The target is TsaE, a tRNA threonylcarbamoyladenosine biosynthesis protein from Flavobacteriales.

Target sequence: MYSYKAHTVDDLIKPAKKIVSLINDHSIFTFKGDMGSGKTTLIGVVCKLLETEPASSPTYAIINSYKSTKIGDVFHFDCYRLNNQNEAIESGLDEIIYSGSPCFIEWADKIQNLLPNKFVEVKIEPHNTYRTITITL

Starting nanobody, numbered sequentially: QVQLQESGGGLVQPGGSLRLSCAASGFTSSIIAMRWYRQAPGEEREFVAFINSRSGSTNYADSVKGRFTISRDNGKNTLYLQMNSLKPEDTAVYFCVAVLSDHTNSWGQGTQVTVSS

In silico complex, binder last:
């Protein structure tokens, strides 16, 4: 369990570097927090450290794919718009989760039955002047 | 558990070829994908090649595309990297990695490739 305090976007570099180091041993990362908590911002810092290129046209409405010079293909899920888990299966999300490529998943509670037993949870909790980022294995 | 052992590294002149092997043992049915990474002295580890264990689809880093080929043996748990038209910038320790069905990775110890005149 790793914990970080972030007052500015630059403070996200340390937790982002930790997430990048965990990609060596894990492929599934969930990002938990309320709307506007900074999930996509943190994923953006992680993707910058991975030297990804801008997203091309998505294969699925809820999935962006990026190509990293450091680790290959990376998938970014935003499950906010999913109505149920059957919709996720019909969209092929289970195939991508089990593809062996790293997945960064926002709103993962929408696809809880598709998640493996082992994944990295990144939790972002806002406070008045800062955020707490907690990484749980 | 899956154990990985790389072999086939060595010293080669620019323009030469090498074939790296990665033997997998243990619960190899749990392997869903395999990769090669490399790390040069003083640099971060970088992606080289990927193969999906079920579909056989492959991806390559732009720096090796057209020169390197990832493949697997039928009926054997051996991953290969055929490296052609080698350049001094290909000098690195090459690592074999298996992605397992529990979404964790198993790493080999690495094999040194040195491309020098």
């Amino acid at each position: 369990m790793y914990s970080y305090k972030a007052h500015t976007v630059d403070d996200l570099i340390k937790p982002a570097k930790k997430i990048v180091s965990l990609i060596n041993d894990h492929s599934i990362f969930t990002f938990k927090g309320d709307m506007g908590s900074g999930k996509t911002t943190l994923i953006g810092v992680v993707c910058k450290l991975l030297e990804t290129e801008p997203a091309s046209s998505p294969t699925y409405a809820i999935i962006n794919s990026y190509k990293s010079t450091k680790i290959g293909d990376v998938f970014h899920f935003d499950c906010y718009r999913l109505n149920n888990q059957n919709e996720a299966i019909e969209s092929g999300l289970d195939e991508i989760i089990y593809s062996g490529s790293p997945c960064f998943i926002e709103w993962a509670d929408k696809i809880q039955n598709l998640l493996p037993n082992k994944f990295v949870e990144v939790k972002i909790e806002p406070h008045n002047t800062y955020r707490t980022i907690t990484i749980t294995l | 558990q899956v154990q990985l052992q790389e072999s086939g590294g060595g010293l080669v002149q620019p323009g030469g070829s090498l074939r790296l092997s990665c033997a997998a043992s243990g619960f190899t049915s749990s392997i869903i994908a395999m990769r090669w990474y490399r790390q040069a002295p003083g640099e971060e580890r970088e992606f080289v090649a990927f193969i999906n264990s079920r579909s056989g689809s492959t991806n390559y880093a732009d720096s090796v595309k057209g020169r390197f080929t990832i493949s697997r043996d039928n009926g054997k748990n051996t991953l290969y990297l055929q490296m052609n038209s080698l350049k001094p910038e290909d000098t690195a320790v090459y690592f074999c990695v298996a992605v397992l069905s529990d979404h964790t990775n198993s790493w080999g110890q690495g094999t040194q490739v040195t491309v020098s005149s």

All structures and binding effects here are model predictions, not experimental findings.

## Round 1: p.Val99Tyr

Does the binder bind the target better with p.Val99Tyr in CDR3?

Result: No, predicted binding is far worse than for the parent sequence, meaning the best design so far. Val99 rests against the target's Gly100, while the tyrosine variant has no reliable pose. The ring may be too bulky for so close an approach.

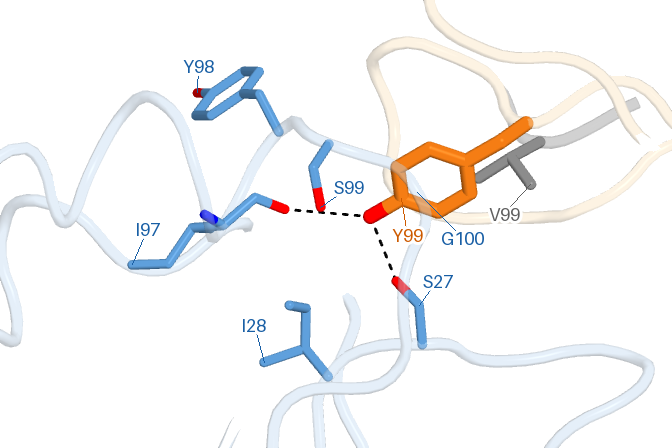
The p.Val99Tyr edit near target Tyr98 and Gly100, with the old side chain gray, the new one orange and target residues blue. In every panel, a dashed line is a polar contact in that particular model; the text counts only contacts that most of the models share.

## Round 2: p.Ile32Thr

Is it true that p.Ile32Thr in CDR1 weakens binding?

Result: Yes, the prediction is far weaker. Ile32 packs against target Tyr98 and Gly100. Smaller, more polar threonine probably gives up that hydrophobic contact, and no convincing complex emerges.

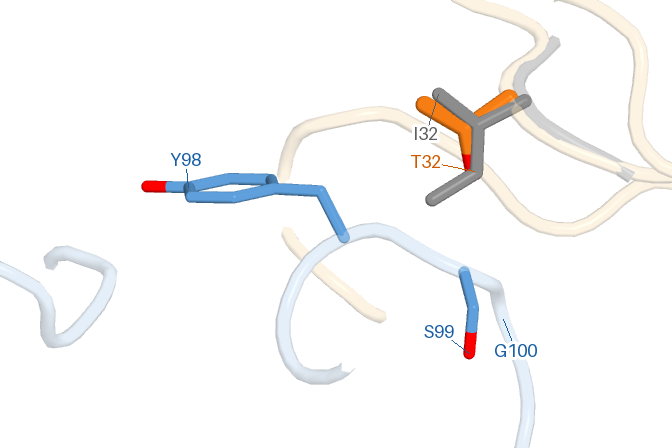
The p.Ile32Thr edit beside target Tyr98, Ser99 and Gly100.

## Round 3: p.Asn105Arg

Is the CDR3 variant p.Asn105Arg a stronger or weaker binder than the parent sequence?

Result: Much weaker, as modelled. Asn105 hydrogen bonds to the backbone of target Ile23 and Asn24, pairs main chains with Asp25, and packs against the last two. Arginine leaves the pose uncertain, perhaps because it overshoots these helical residues.

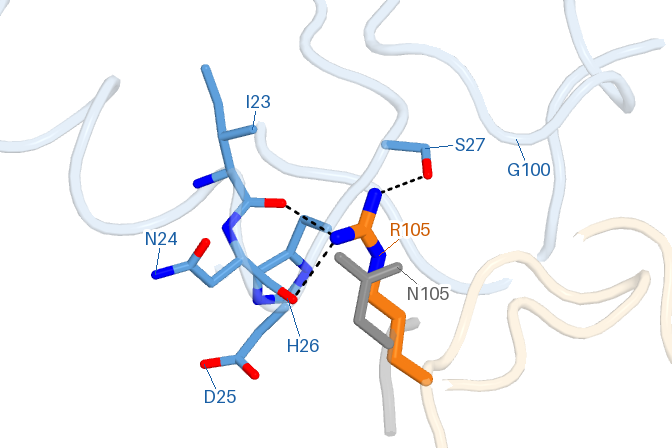
The p.Asn105Arg edit near target Ile23, Asn24 and Asp25.

## Round 4: p.Asn52Thr

Does p.Asn52Thr in CDR2 improve binding?

Result: No, computed binding is far worse. Asn52 only grazes target Ser99, yet the threonine variant cannot be placed with confidence. So faint a contact does not explain the loss.

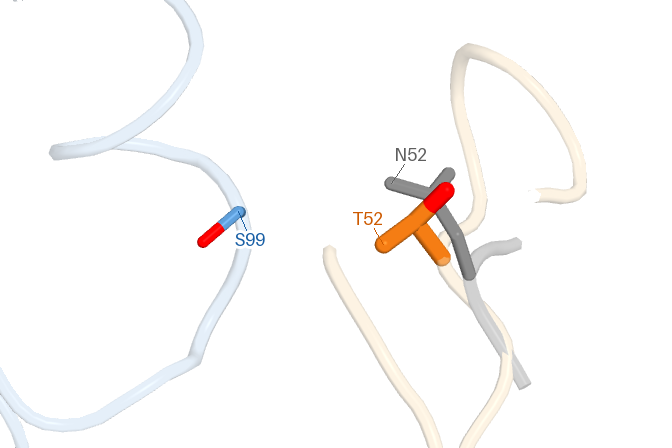
The p.Asn52Thr edit beside target Ser99.

## Round 5: p.His103Tyr

Does the CDR3 variant p.His103Tyr bind more poorly than the parent sequence?

Result: Yes, far more poorly in the prediction. His103 pairs main chains with target Ser27, hydrogen bonds to the Ile97 backbone, and nestles against Ile28, Ile97, Tyr98 and Pro116. Tyrosine yields no dependable pose, suggesting there is no room for a larger ring.

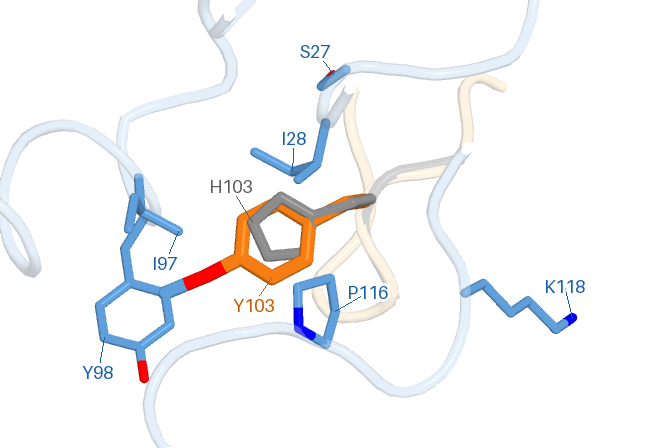
The p.His103Tyr edit among target Ser27, Ile28, Ile97, Tyr98 and Pro116.

## Round 6: p.Asn105Gln

Does p.Asn105Gln make a stronger or weaker binder?

Result: Neither, it is predicted to be about on par. Glutamine keeps the hydrogen bond to the target's Ile23 backbone and the packing on Asn24 and Asp25, but loses the bonds to those two. Retaining an amide may be enough. The parent sequence keeps Asn105.

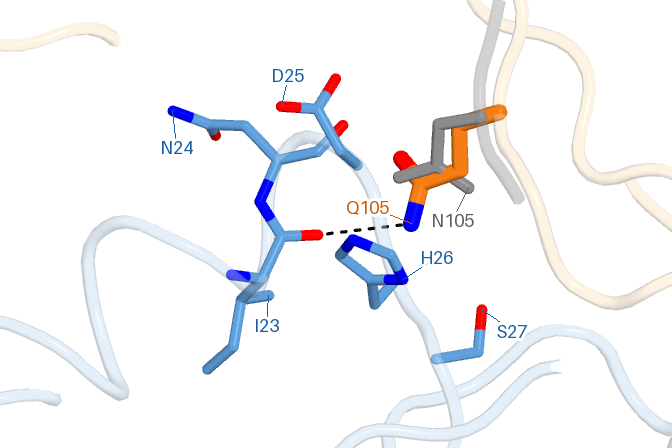
The p.Asn105Gln edit near target Ile23, Asn24 and Asp25.

## Round 7: p.Thr104Asn

Does the binder do better with p.Thr104Asn in CDR3?

Result: No, modelled binding is much worse. Thr104 just brushes target Asp25, His26 and Lys118, and asparagine gives no trustworthy pose. These light contacts leave the reason unclear, though threonine may help shape the loop.

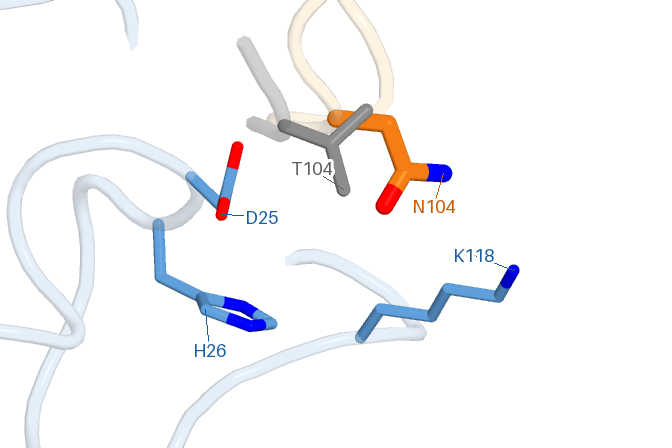
The p.Thr104Asn edit near target Asp25, His26 and Lys118.

## Round 8: p.Phe50Arg

Is it true that p.Phe50Arg in CDR2 weakens binding?

Result: Yes, by a wide predicted margin. Phe50 skims the target's Ser99, Gly100 and Ser101, while the arginine variant finds no convincing placement. A charge may be hard to accommodate against this uncharged loop.

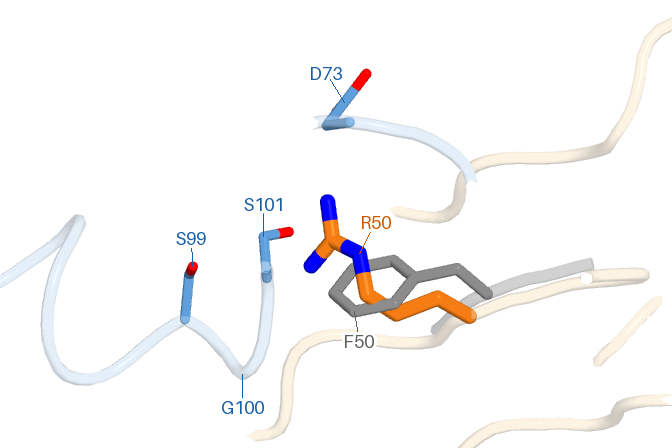
The p.Phe50Arg edit near target Asp73, Ser99, Gly100 and Ser101.

## Round 9: p.His103Gly

Is the p.His103Gly variant stronger or weaker than the parent sequence?

Result: Far stronger in the prediction, and it becomes the new parent sequence. Glycine gives up all of histidine's side-chain contacts but keeps the main-chain pairing with target Ser27. Meanwhile, binder Asp102 gains a main-chain hydrogen bond with target Lys118, binder Thr104 packs against that lysine, and binder Phe50 settles onto target Gly100. Removing the ring plausibly lets CDR3 seat better.

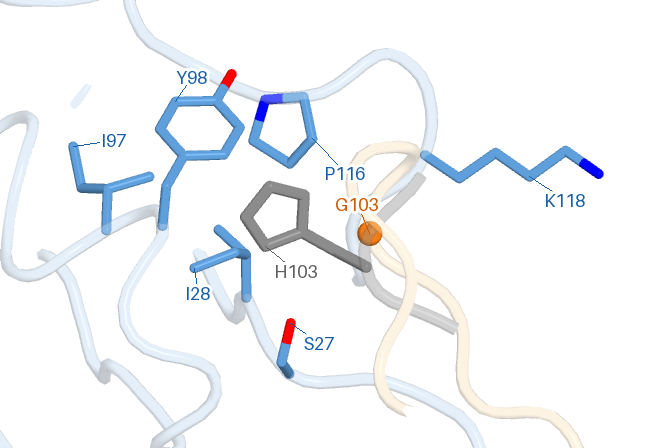
The p.His103Gly edit among target Ser27, Ile28, Tyr98, Pro116 and Lys118.

## Round 10: p.Ser29Phe

Does p.Ser29Phe in CDR1 improve binding?

Result: No, it is expected to be far worse. Ser29 has no consistent contact with the target, yet phenylalanine leaves the pose unresolved. The contacts offer no explanation.

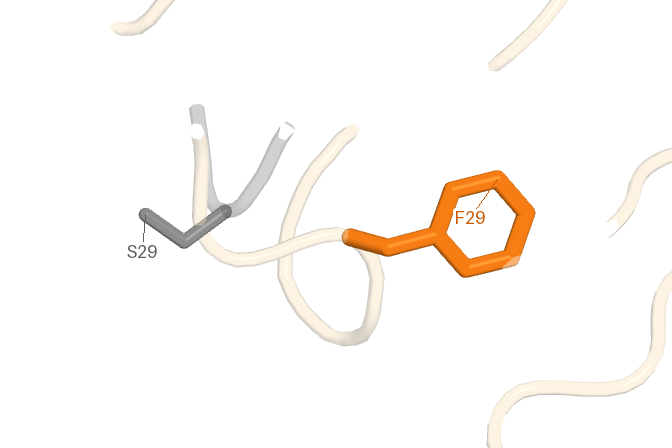
The p.Ser29Phe edit, with no target residue close enough to draw.

## Round 11: p.Asn59His

Does the CDR2 variant p.Asn59His bind more poorly than the parent sequence?

Result: Yes, computed binding is much poorer. In this parent sequence, Asn59 hydrogen bonds to Lys67 on a target strand. The histidine variant lacks a reliable pose, possibly because a rigid ring cannot match the amide's geometry.

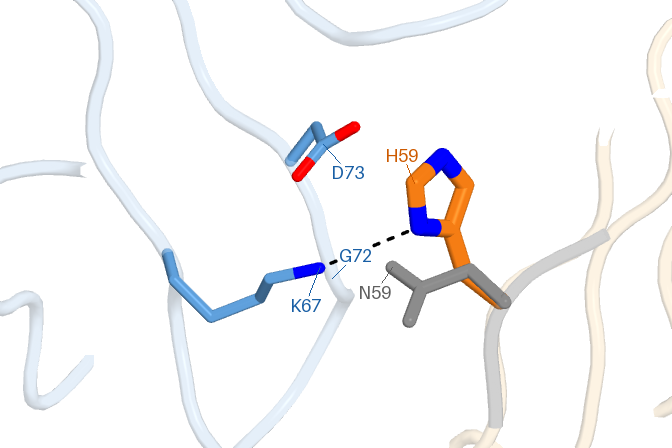
The p.Asn59His edit near target Lys67, Gly72 and Asp73.

## Round 12: p.Phe50Leu

Does p.Phe50Leu make a stronger or weaker binder?

Result: Stronger, as modelled, and it joins Gly103 in the parent sequence. Leucine packs on target Gly100 just as phenylalanine does. Binder Arg35 gains a hydrogen bond to the target's Ile71 backbone, while binder Ile32 loses touch with Gly100. A smaller side chain that stays nonpolar may let this face fit more comfortably.

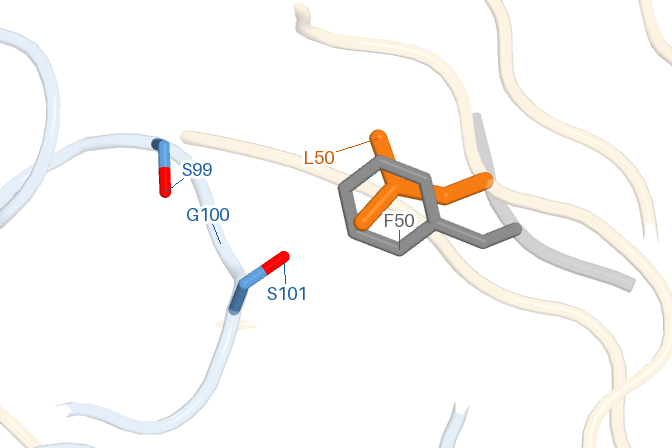
The p.Phe50Leu edit beside target Ser99, Gly100 and Ser101.

## Round 13: p.Asn105Met

Does the binder bind better with p.Asn105Met?

Result: No, predicted binding is far worse. Methionine packs against target Asp25 and His26 but loses asparagine's hydrogen bonds to Ile23, Asn24 and Asp25, probably in part because it has no amide.

The change spreads, too. Binder Arg35 loses its bond to target Ile71, and framework Phe47 loses its contacts with target Lys70 and Gly72. New contacts from binder Tyr37, Asn59 and Asp62 apparently do not compensate.

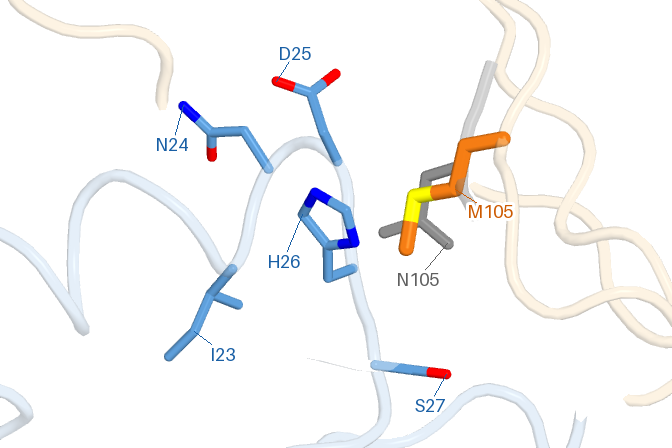
The p.Asn105Met edit near target Ile23, Asn24, Asp25 and His26.

## Round 14: p.Gly103His

Is it true that p.Gly103His weakens binding, now that Leu50 is present?

Result: Yes, greatly, in the prediction. Histidine regains its contacts with target Ile28, Ile97, Tyr98 and Pro116, and binder Asp102 forms a salt bridge with target Lys118. However, Asp102 loses its main-chain bond to that lysine, binder Thr104 stops packing on it, and Leu50 lifts off target Gly100. This mirrors round 9, suggesting that the ring's own contacts come at its neighbours' expense.

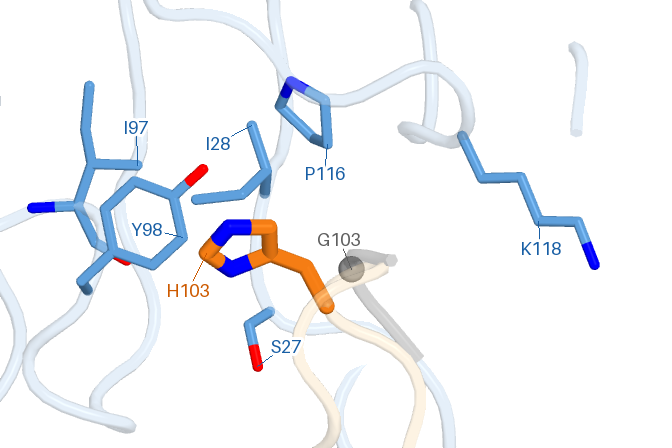
The p.Gly103His edit among target Ser27, Ile28, Ile97, Tyr98 and Pro116.

## Round 15: p.Asn105Arg

With Leu50 and Gly103 in place, is the p.Asn105Arg variant stronger or weaker than the parent sequence?

Result: Far weaker, as computed. Asn105 bonds to the backbone of target Ile23, Asn24 and Asp25, and arginine again gives no credible pose. Its length and charge seem unsuitable in both backgrounds.

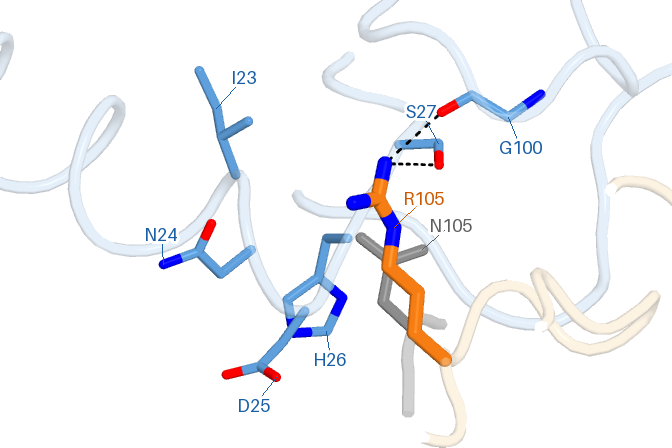
The p.Asn105Arg edit near target Ile23, Asn24, Asp25 and His26.

## Round 16: p.Val99Arg

Does p.Val99Arg improve binding?

Result: No, modelled binding is much worse. Valine sits against target Gly100, and the arginine variant cannot be confidently positioned. Together with tyrosine in round 1, this suggests a site too tight for large side chains.

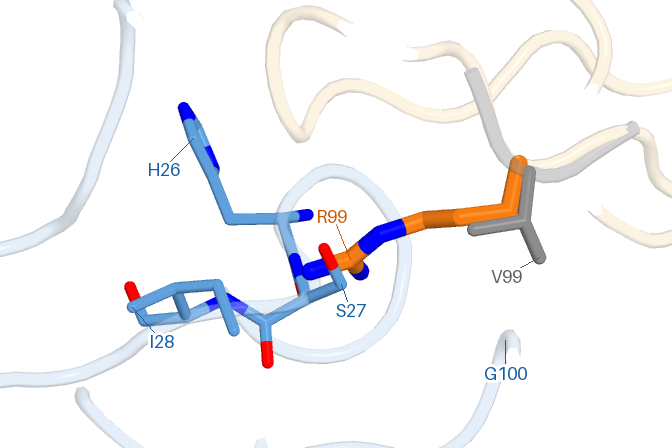
The p.Val99Arg edit, laid onto the parent sequence's pose, near target His26, Ser27, Ile28 and Gly100.

## What the target wants

The best design carries p.Phe50Leu and p.His103Gly. It is predicted to bind far better than the starting nanobody, with a confidently modelled interface.

Final sequence: QVQLQESGGGLVQPGGSLRLSCAASGFTSSIIAMRWYRQAPGEEREFVALINSRSGSTNYADSVKGRFTISRDNGKNTLYLQMNSLKPEDTAVYFCVAVLSDGTNSWGQGTQVTVSS

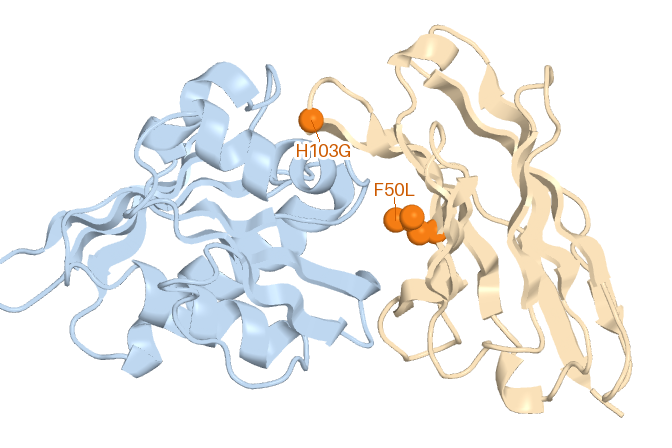
The final complex, with the target pale blue, the binder pale orange and side chains that differ from the start as orange spheres.

The predictions favor a CDR3 that lies close to the target's backbone. That means glycine at binder position 103, bonding to target Ser27, with Asp102 and Thr104 against target Lys118. Position 105 prefers an amide, asparagine or glutamine, facing target Ile23 to Asp25.

Around target Tyr98 and Gly100, the predictions favor modest aliphatic side chains at binder Ile32, Leu50 and Val99. Binder Asn59 supplies a polar contact, to target Asp73 in the final model.

Other contacts go untested. Binder Arg35 bonds to the backbone of target Ile71 and Gly100. In the framework, Tyr37 and Phe47 pack on target Ile71, Glu44 forms a salt bridge with target Lys70, and Trp107 holds target Asn24.

The models argue against rings at binder positions 59, 99 and 103, arginine at 50, 99 and 105, methionine at 105 and threonine at 32. Ser29, Asn52 and Thr104 also deserve caution, since the one edit tried at each sharply lowers predicted binding despite little or no contact beforehand.